Biochemist: How does a small helical binder cover exposed aromatic rings while accommodating the charged groups beside them? That is the problem on this N-acetyltransferase from Sphingobacterium hungaricum.

The target: MIMYMNIVIASDLHLALTDKSQLEELFMTIQENRDHLIQYLSWVEGMTSLEPLAAYIDQCDYNYWAGTDISFVIVYQEKIVGRIGLHYINRHNRNGAIGYWLKKSVEGKGIISACCKKLIDYAFEKVGLERLELKAAVQNQRSRSVAERMGFQQEGIMRNAEIVNGTFNDLVLYAMLKEDWEQARRDEIHAI

The starting minibinder: MTIEELEEKLASLAQQIQQKIEDKKAAGAEGDPELESELDTEIRKLIAEGKQVMRQINDKLEAQ

Predicted starting complex, target first:
Amino acid sequence: MIMYMNIVIASDLHLALTDKSQLEELFMTIQENRDHLIQYLSWVEGMTSLEPLAAYIDQCDYNYWAGTDISFVIVYQEKIVGRIGLHYINRHNRNGAIGYWLKKSVEGKGIISACCKKLIDYAFEKVGLERLELKAAVQNQRSRSVAERMGFQQEGIMRNAEIVNGTFNDLVLYAMLKEDWEQARRDEIHAI
Amino acid sequence: MTIEELEEKLASLAQQIQQKIEDKKAAGAEGDPELESELDTEIRKLIAEGKQVMRQINDKLEAQ
């Protein structure tokens, strides 16, 4: 489960493992996109200086070595444009969750779908998960469309599951099982 | 060291780190902040060592 290097997705798109060298660029990306990000991400409001972000990056590094999280920045055309990761990895139950965000100006380019495809493959092939979850606010149609396009199945609605800026959101629970992922790969082969 | 030897070292460091993280949680639950702090320091030293090993692996892979 040790990631040694960047995950290359395309000539202008890769994932870089979270690292303290990213601190200043990541902070500026967050600040320049606060109005966009704050709608669905509870942590954005408190991200007002470098210190909480530095602490977050340190925790990401710690969690990577603990084996509970594997997180990346998304680098598109040599700029940090978002983050994606595997979270809440439970090695006994072999499940985890995928989470991400992307800055507004690069939405609609297929970036998140490409990153998710790669990370889903990594989760089932290398991490050895049997179940991968994705949660999205019921009103977050962009995130829900990603889950559905990637082949996640809706399992339910978790009422009042997240508080964002004092407002409780219902979350749609999506999941993909390893068998679902294997079947999709088999169907692609047979469709040729 | 070969990439295989470095990967074995990385796996060993990961196991050591995970064990010490569990020990630190136990120390916290027992109200032993001095031990908790000592274990945190040890964990961070091992993480630093692991990151150096990761860099060595990456350097060797790029040289191929």
């Amino acid at each position: 489960m040790i990631m040694y290097m960047n995950i290359v997705i395309a000539s202008d798109l890769h994932l870089a493992l979270t690292d303290k060298s990213q601190l200043e660029e990541l902070f500026m990306t967050i600040q320049e996109n606060r109005d966009h990000l704050i709608q669905y991400l509870s942590w954005v409001e408190g991200m007002t200086s470098l210190e909480p972000l530095a602490a977050y990056i340190d925790q990401c590094d710690y969690n990577y070595w603990a084996g509970t999280d594997i997180s990346f920045v998304i680098v598109y055309q040599e700029k940090i444009v978002g983050r994606i990761g595997l979270h809440y990895i439970n090695r006994h139950n072999r499940n985890g969750a995928i989470g991400y965000w992307l800055k507004k100006s690069v939405e609609g380019k297929g970036i998140i779908s490409a990153c998710c495809k790669k990370l889903i493959d990594y989760a089932f092939e290398k991490v050895g998960l049997e179940r991968l979850e994705l949660k999205a606010a019921v009103q977050n149609q962009r995130s829900r469309s990603v889950a559905e396009r990637m082949g996640f199945q809706q399992e339910g609605i978790m009422r009042n599951a997240e508080i964002v800026n004092g407002t409780f959101n219902d979350l749609v629970l999506y999941a993909m099982l390893k068998e679902d992922w294997e079947q999709a790969r088999r169907d692609e082969i047979h469709a040729i | 060291m070969t990439i295989e030897e470095l990967e074995e070292k990385l796996a060993s460091l990961a196991q050591q780190i995970q064990q010490k993280i569990e020990d630190k949680k136990a120390a916290g639950a027992e109200g032993d902040p001095e031990l908790e702090s000592e274990l945190d320091t040890e964990i961070r030293k091992l993480i630093a060592e692991g990151k150096q090993v990761m860099r060595q692996i990456n350097d060797k892979l790029e040289a191929q």

Structural biologist: All structures and binding outcomes here are computed, not measured. The binder's two helices lie against the target's helical Tyr62, Tyr64 and Trp65, flanked by Asp58 and Asp61, and against its N-terminal loop around Tyr4. Each mutant is compared with the parent, the best design so far.

Biochemist: What does the binder swap Ile43Pro do to complex formation?

Structural biologist: It is predicted to disfavour it. Ile43, in helix 2, rests against target Tyr62; proline makes no lasting contact and may distort the helix. Binder Arg44 picks up that ring, but binder Asn58 loses its hydrogen bond to the backbone of target Tyr4.

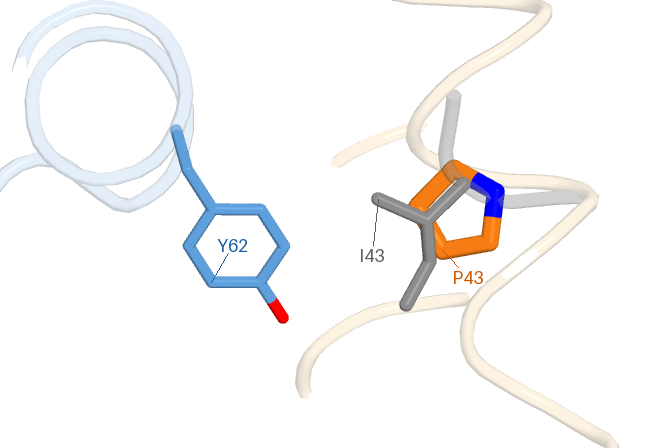
Ile43Pro beside target Tyr62, with the old side chain gray, the new one orange and the target blue. Here and below, any dashes link polar atoms that lie close in one sampled model; a bond that most other predictions lack is treated as absent in the text.

Biochemist: Do Ile21Thr, Lys24Phe and Ile47Val together hurt or help?

Structural biologist: They hurt predicted binding badly, leaving no reliable pose. In the parent, Ile21 meets target Tyr62 and Ala66, Lys24 grazes Tyr62, and Ile47 meets Trp65. Shrinking both isoleucines may uncover those rings, though no swap is isolated.

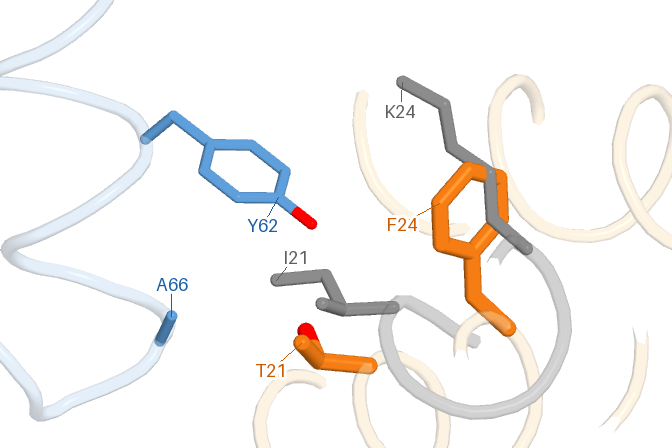
Ile21Thr and Lys24Phe near target Tyr62 and Ala66.

Biochemist: Is binding diminished in the Gln18Met mutant?

Structural biologist: No, it is predicted to hold about level. Gln18, in helix 1, hydrogen-bonds to the target's Trp65 backbone and touches Ala66. Methionine only brushes those residues and Arg91, so that bond seems dispensable, as does the Asn58 bond, which disappears again.

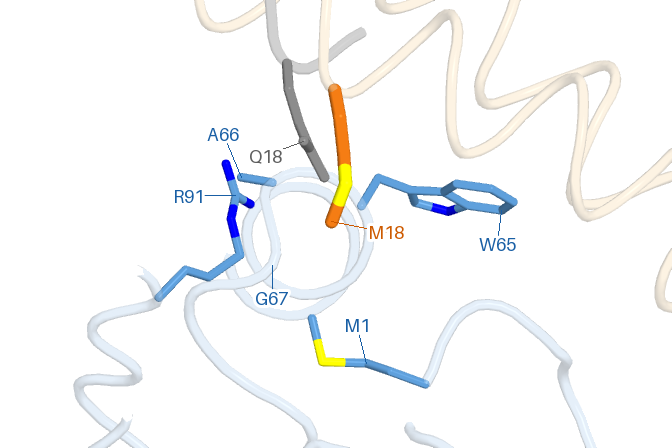
Gln18Met near target Trp65, Ala66 and Arg91.

Biochemist: Does Gln18Asp hurt binding?

Structural biologist: Yes, it is predicted to. Aspartate trades glutamine's contacts for a salt bridge with target Arg91, while binder Leu10 and Asn58 lose their packing and hydrogen bond, respectively, with target Tyr4. An exposed ion pair may not repay those losses, and aspartate suits helices poorly.

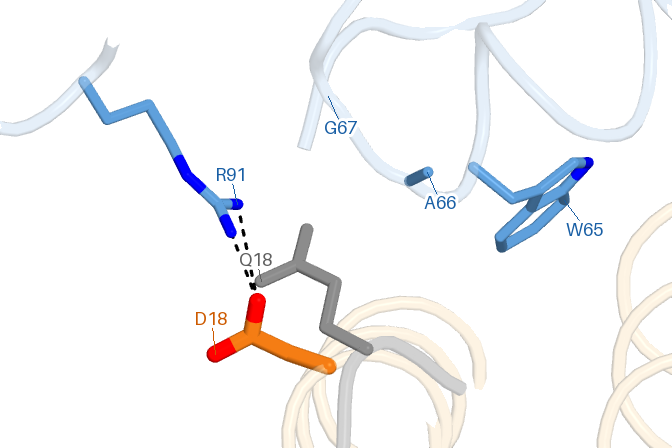
Gln18Asp near target Trp65, Ala66 and Arg91.

Biochemist: Would Ile43Lys leave binding unaffected?

Structural biologist: No, predicted binding drops sharply, with no dependable placement. A flexible, charged chain replaces isoleucine against target Tyr62. Together with the proline result, this suggests a need for hydrophobic bulk that fits a helix.

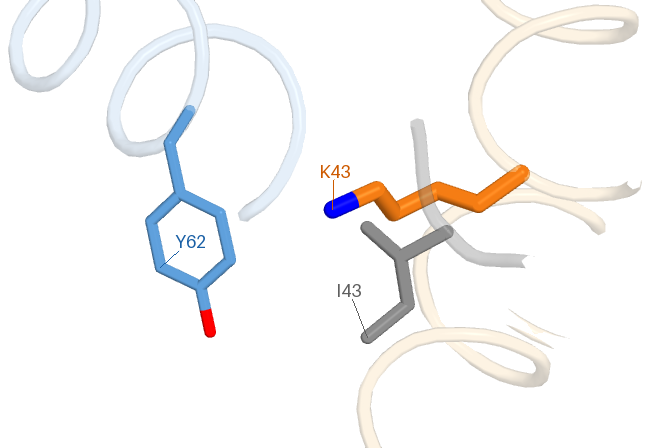
Ile43Lys beside target Tyr62.

Biochemist: What do you predict for Gly50Ser, Lys51Glu and Ile57Val?

Structural biologist: Complex formation is strongly disfavoured in the prediction, and the pose is uncertain. In the parent's helix 2, Gly50 skims target Trp65, Lys51 pairs with target Asp19 and Asp61, and Ile57 contacts Tyr4. Glutamate facing two acids is a plausible culprit, but the other swaps could contribute.

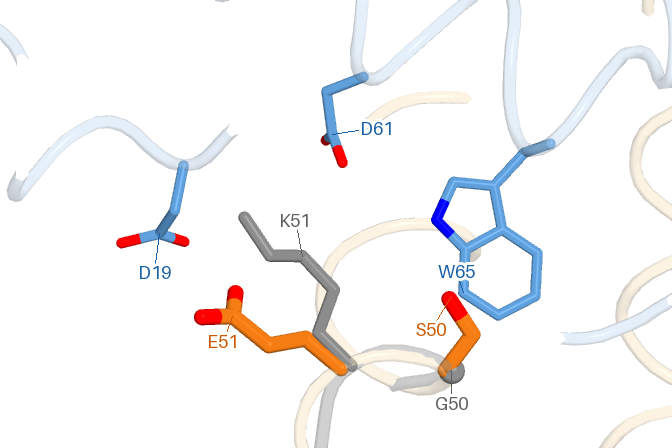
Lys51Glu and Gly50Ser overlaid on the parent's pose, near target Asp19, Asp61 and Trp65.

Biochemist: Do Ala14Ser, Ile17Glu and Ile57Leu hurt or help?

Structural biologist: They are predicted to hurt severely; no convincing complex emerges. The parent's Ala14 and Ile17 cover target Trp65, and Ile57 meets Tyr4. A hydroxyl and a carboxylate would probably be costly to bury against the indole.

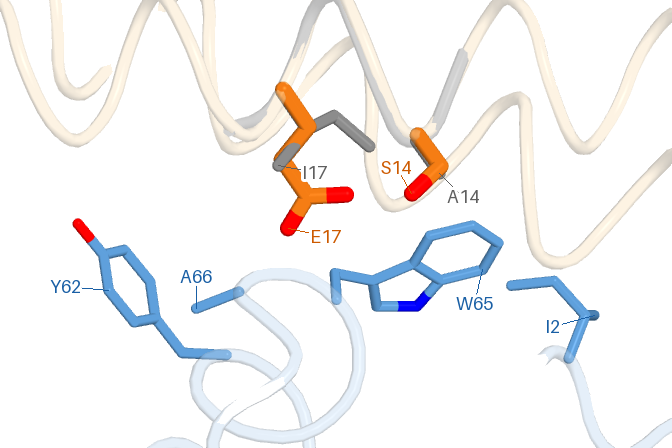
Ala14Ser and Ile17Glu overlaid on the parent's pose, near target Tyr62, Trp65 and Ala66.

Biochemist: Is binding diminished with Arg44Ser?

Structural biologist: No, predicted binding is enhanced, and this becomes the parent. Arg44, in helix 2, forms a salt bridge with target Asp58, whereas serine has no persistent partner. The contacts don't explain the gain.

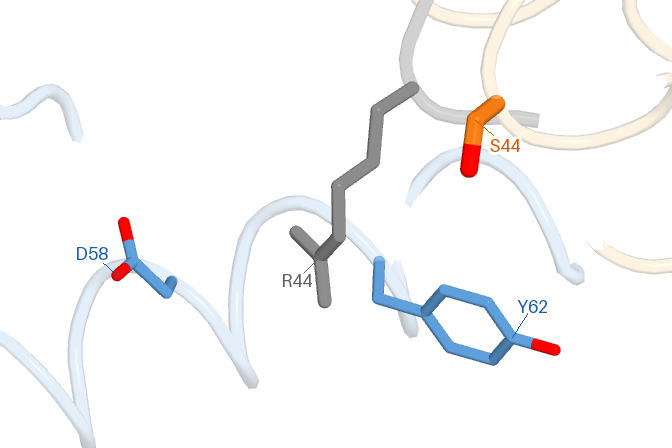
Arg44Ser near target Asp58 and Tyr62.

Biochemist: Does Gly50Met hurt binding?

Structural biologist: Yes, greatly in the prediction, which finds no trustworthy pose. Glycine lies just within reach of target Trp65, and I infer that its lack of a side chain leaves room for the ring.

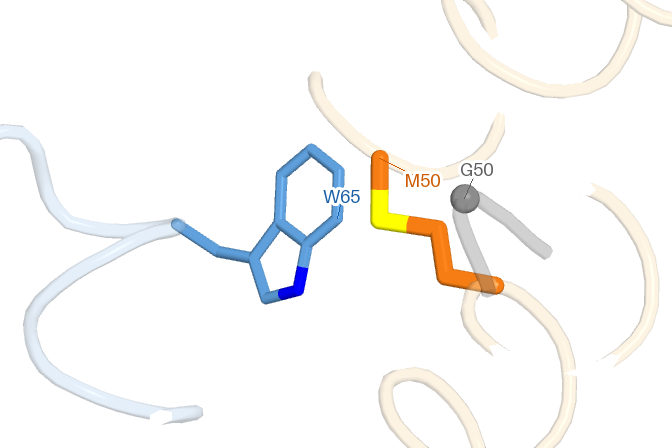
Gly50Met beside target Trp65.

Biochemist: Would Ile17Arg, Gly50Phe and Asn58Arg leave binding unaffected?

Structural biologist: No, predicted binding falls steeply and the placement is unresolved. The parent's Ile17 and Gly50 border target Trp65, while Asn58 touches Ile2 and hydrogen-bonds to the Met3 and Tyr4 backbone. Filling position 50 might suffice, though either arginine could add trouble.

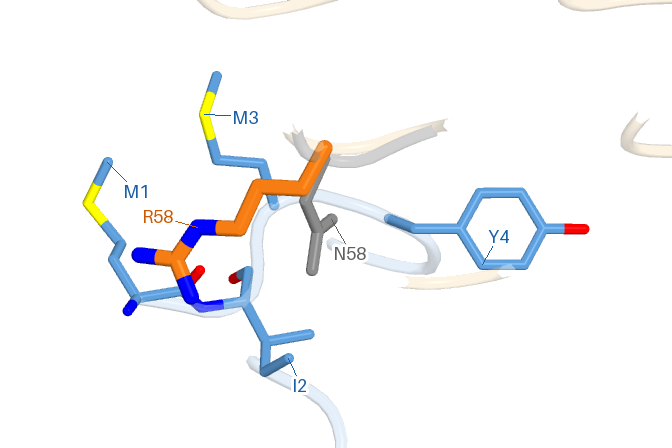
Asn58Arg overlaid on the parent's pose, beside target Met1 through Tyr4.

Biochemist: How do Glu7Tyr, Leu10Ala and Glu22Leu affect complex formation?

Structural biologist: They are predicted to disfavour it heavily, with no clear pose. In the parent's helix 1, Glu7 lies against target Tyr4, Leu10 spans Tyr4 and Trp65, and Glu22 has no regular partner. Alanine may leave a hollow between the rings.

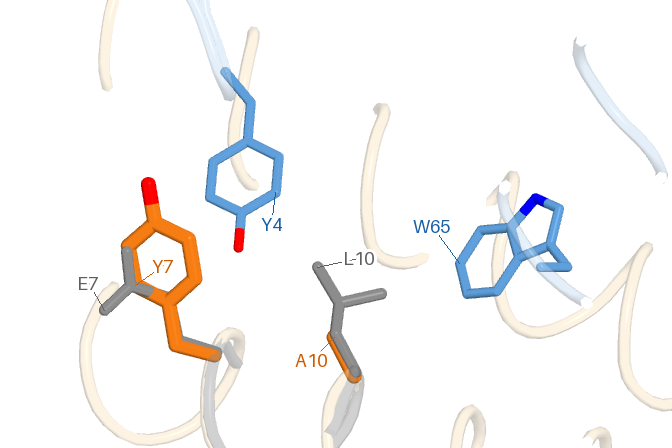
Leu10Ala and Glu7Tyr overlaid on the parent's pose, near target Tyr4 and Trp65.

Biochemist: Do Leu10Phe, Gln18Asp and Ile21Ser hurt or help?

Structural biologist: They hurt predicted binding greatly, and the binder cannot be placed reliably. Phenylalanine may crowd target Tyr4 and Trp65, serine offers less cover for Tyr62 and Ala66, and aspartate was already unfavourable alone. The blame cannot be apportioned.

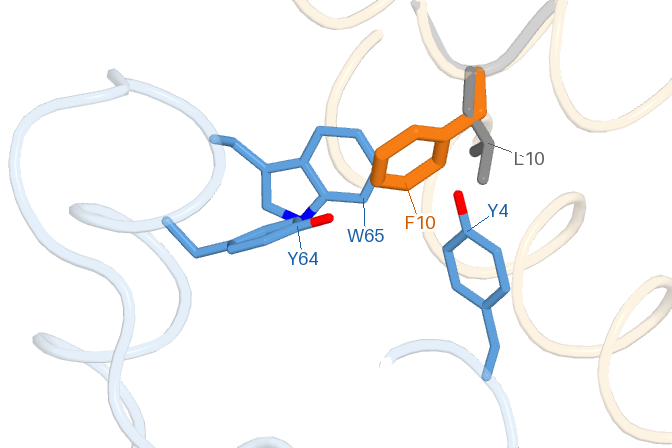
Leu10Phe overlaid on the parent's pose, near target Tyr4, Tyr64 and Trp65.

Biochemist: Is binding diminished with Leu10Ile, Ala14Met and Gln18Tyr?

Structural biologist: No, it is predicted to improve, and all three carry forward. Ile10 keeps leucine's contacts with target Tyr4 and Trp65. Where alanine now only grazed Trp65, Met14 presses on it and Tyr64. Tyr18 exchanges the backbone bond for packing against target Arg91, which also hydrogen-bonds to binder Gln15, although binder Ile21 loses Tyr62. Broader burial may explain the gain, which belongs to the set.

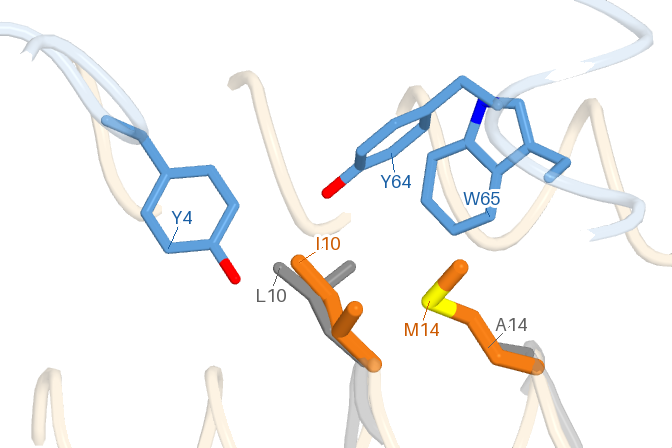
Leu10Ile and Ala14Met near target Tyr4, Tyr64 and Trp65.

Biochemist: Do Glu7Met, Met14Ile and Lys51Arg hurt binding?

Structural biologist: No, predicted binding is essentially unchanged, so the parent stays. Met7 still meets target Tyr4, Ile14 covers Tyr64 and Trp65, and Arg51 retains the Asp61 salt bridge and Trp65 contact. Binder Tyr18 gains target Gly67, Thr68 and Asn90, while Gln15 loses its bond. The replacements seem to do equivalent jobs.

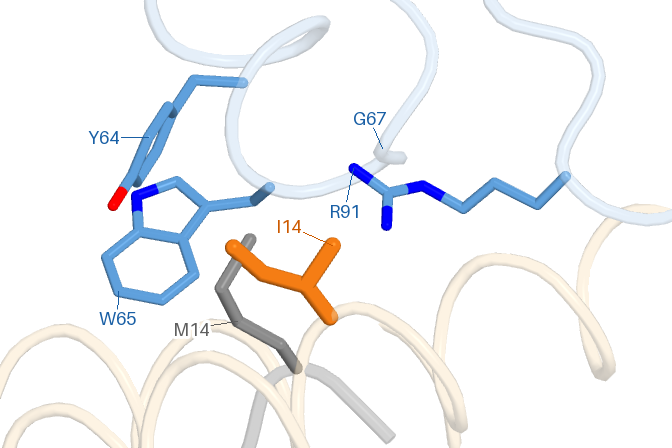
Met14Ile near target Tyr64 and Trp65.

Biochemist: Would Ile21His, Asp40Tyr and Ser44Arg leave binding unaffected?

Structural biologist: No, predicted binding rises, making this the parent. Ile21 touched only target Ala66; histidine also packs against Tyr62 and hydrogen-bonds to it. Tyr40 and Arg44 replace residues without steady partners and both meet Tyr62, with arginine restoring the Asp58 salt bridge. Binder Ile43 contacts Tyr62 too. Enclosing that ring probably helps, though arginine's own share is unknown.

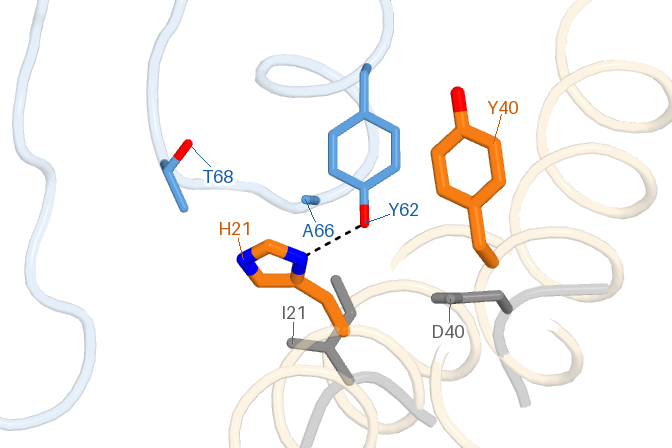
Ile21His and Asp40Tyr near target Tyr62 and Ala66.

Biochemist: What do Tyr18Glu, Arg44Asn and Asn58Ile do to complex formation?

Structural biologist: It is predicted to be strongly disfavoured, without a credible pose. The swaps remove the ring against target Arg91, the cation paired with target Asp58, and the amide bonded to the backbone of target Met1, Met3 and Tyr4. Any of these losses might matter.

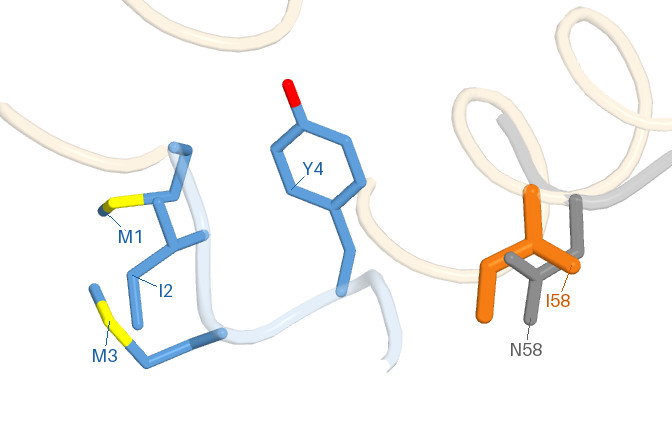
Asn58Ile beside target Met1 through Tyr4.

Biochemist: Does Glu7Asp hurt or help?

Structural biologist: Neither, by prediction, and it is not kept. The shorter acid preserves the hydrogen bond to target Tyr4 but not the packing. Binder Leu61 gains target Met3 while binder Met54 loses Tyr64, apparently an even exchange.

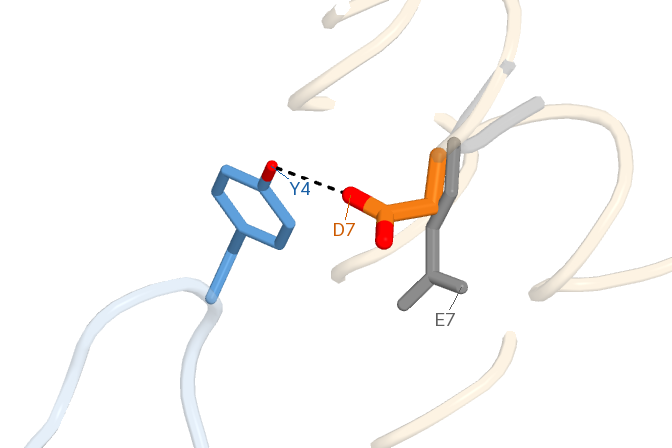
Glu7Asp beside target Tyr4.

Biochemist: Is binding diminished with Ile47Val, Gly50Phe and Lys51His?

Structural biologist: Yes, drastically in the prediction, with no secure placement. Valine shortens a side chain spanning target Tyr62 and Trp65, phenylalanine probably crowds Trp65, and mostly neutral histidine is unlikely to sustain the Asp61 salt bridge.

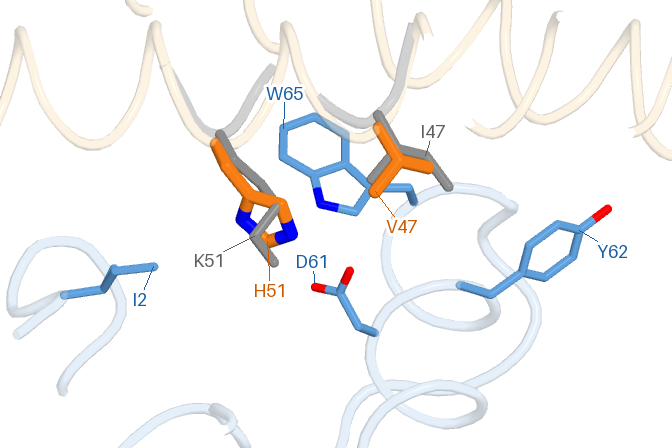
Lys51His and Ile47Val overlaid on the parent's pose, near target Asp61, Tyr62 and Trp65.

Biochemist: Which design is best overall?

Structural biologist: The one carrying Leu10Ile, Ala14Met, Gln18Tyr, Ile21His and Asp40Tyr, with Arg44 restored. Its modelled interface is confident, and its predicted binding is far better than at the start.

Its sequence: MTIEELEEKIASLMQQIYQKHEDKKAAGAEGDPELESELYTEIRKLIAEGKQVMRQINDKLEAQ

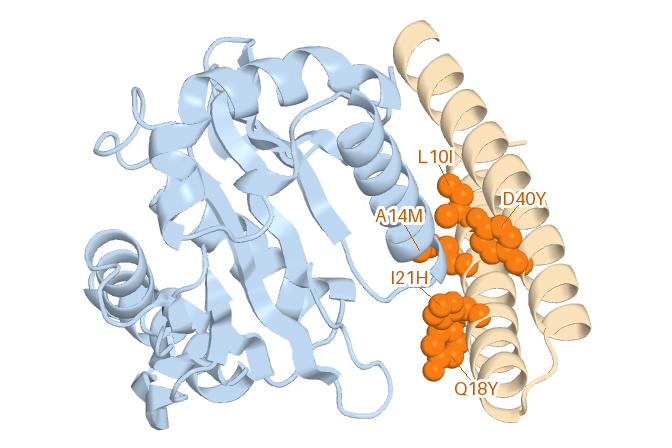
The final complex, target pale blue and binder pale orange, with side chains that differ from the start as orange spheres.

Biochemist: So what does this target want from a binder?

Structural biologist: The predictions favour hydrophobic cover for target Trp65 from binder positions 10, 14, 17, 47 and 54, with glycine at 50 leaving room. Target Tyr62 suits enclosure by His21, Tyr40, Ile43, Arg44 and Ile47. Toward the edges, the favoured design has lysine or arginine at 51 for target Asp61, Tyr18 against Arg91, an acid or methionine at 7 and Ile57 beside Tyr4, and Asn58 along the N-terminal backbone.

The clearest things to avoid are bulk at 50, proline or lysine at 43, and aspartate at 18. Charge at 17, an acid at 51 and smaller hydrophobic side chains look unfavourable too, but only from combined swaps. A salt bridge alone does not guarantee better predicted binding.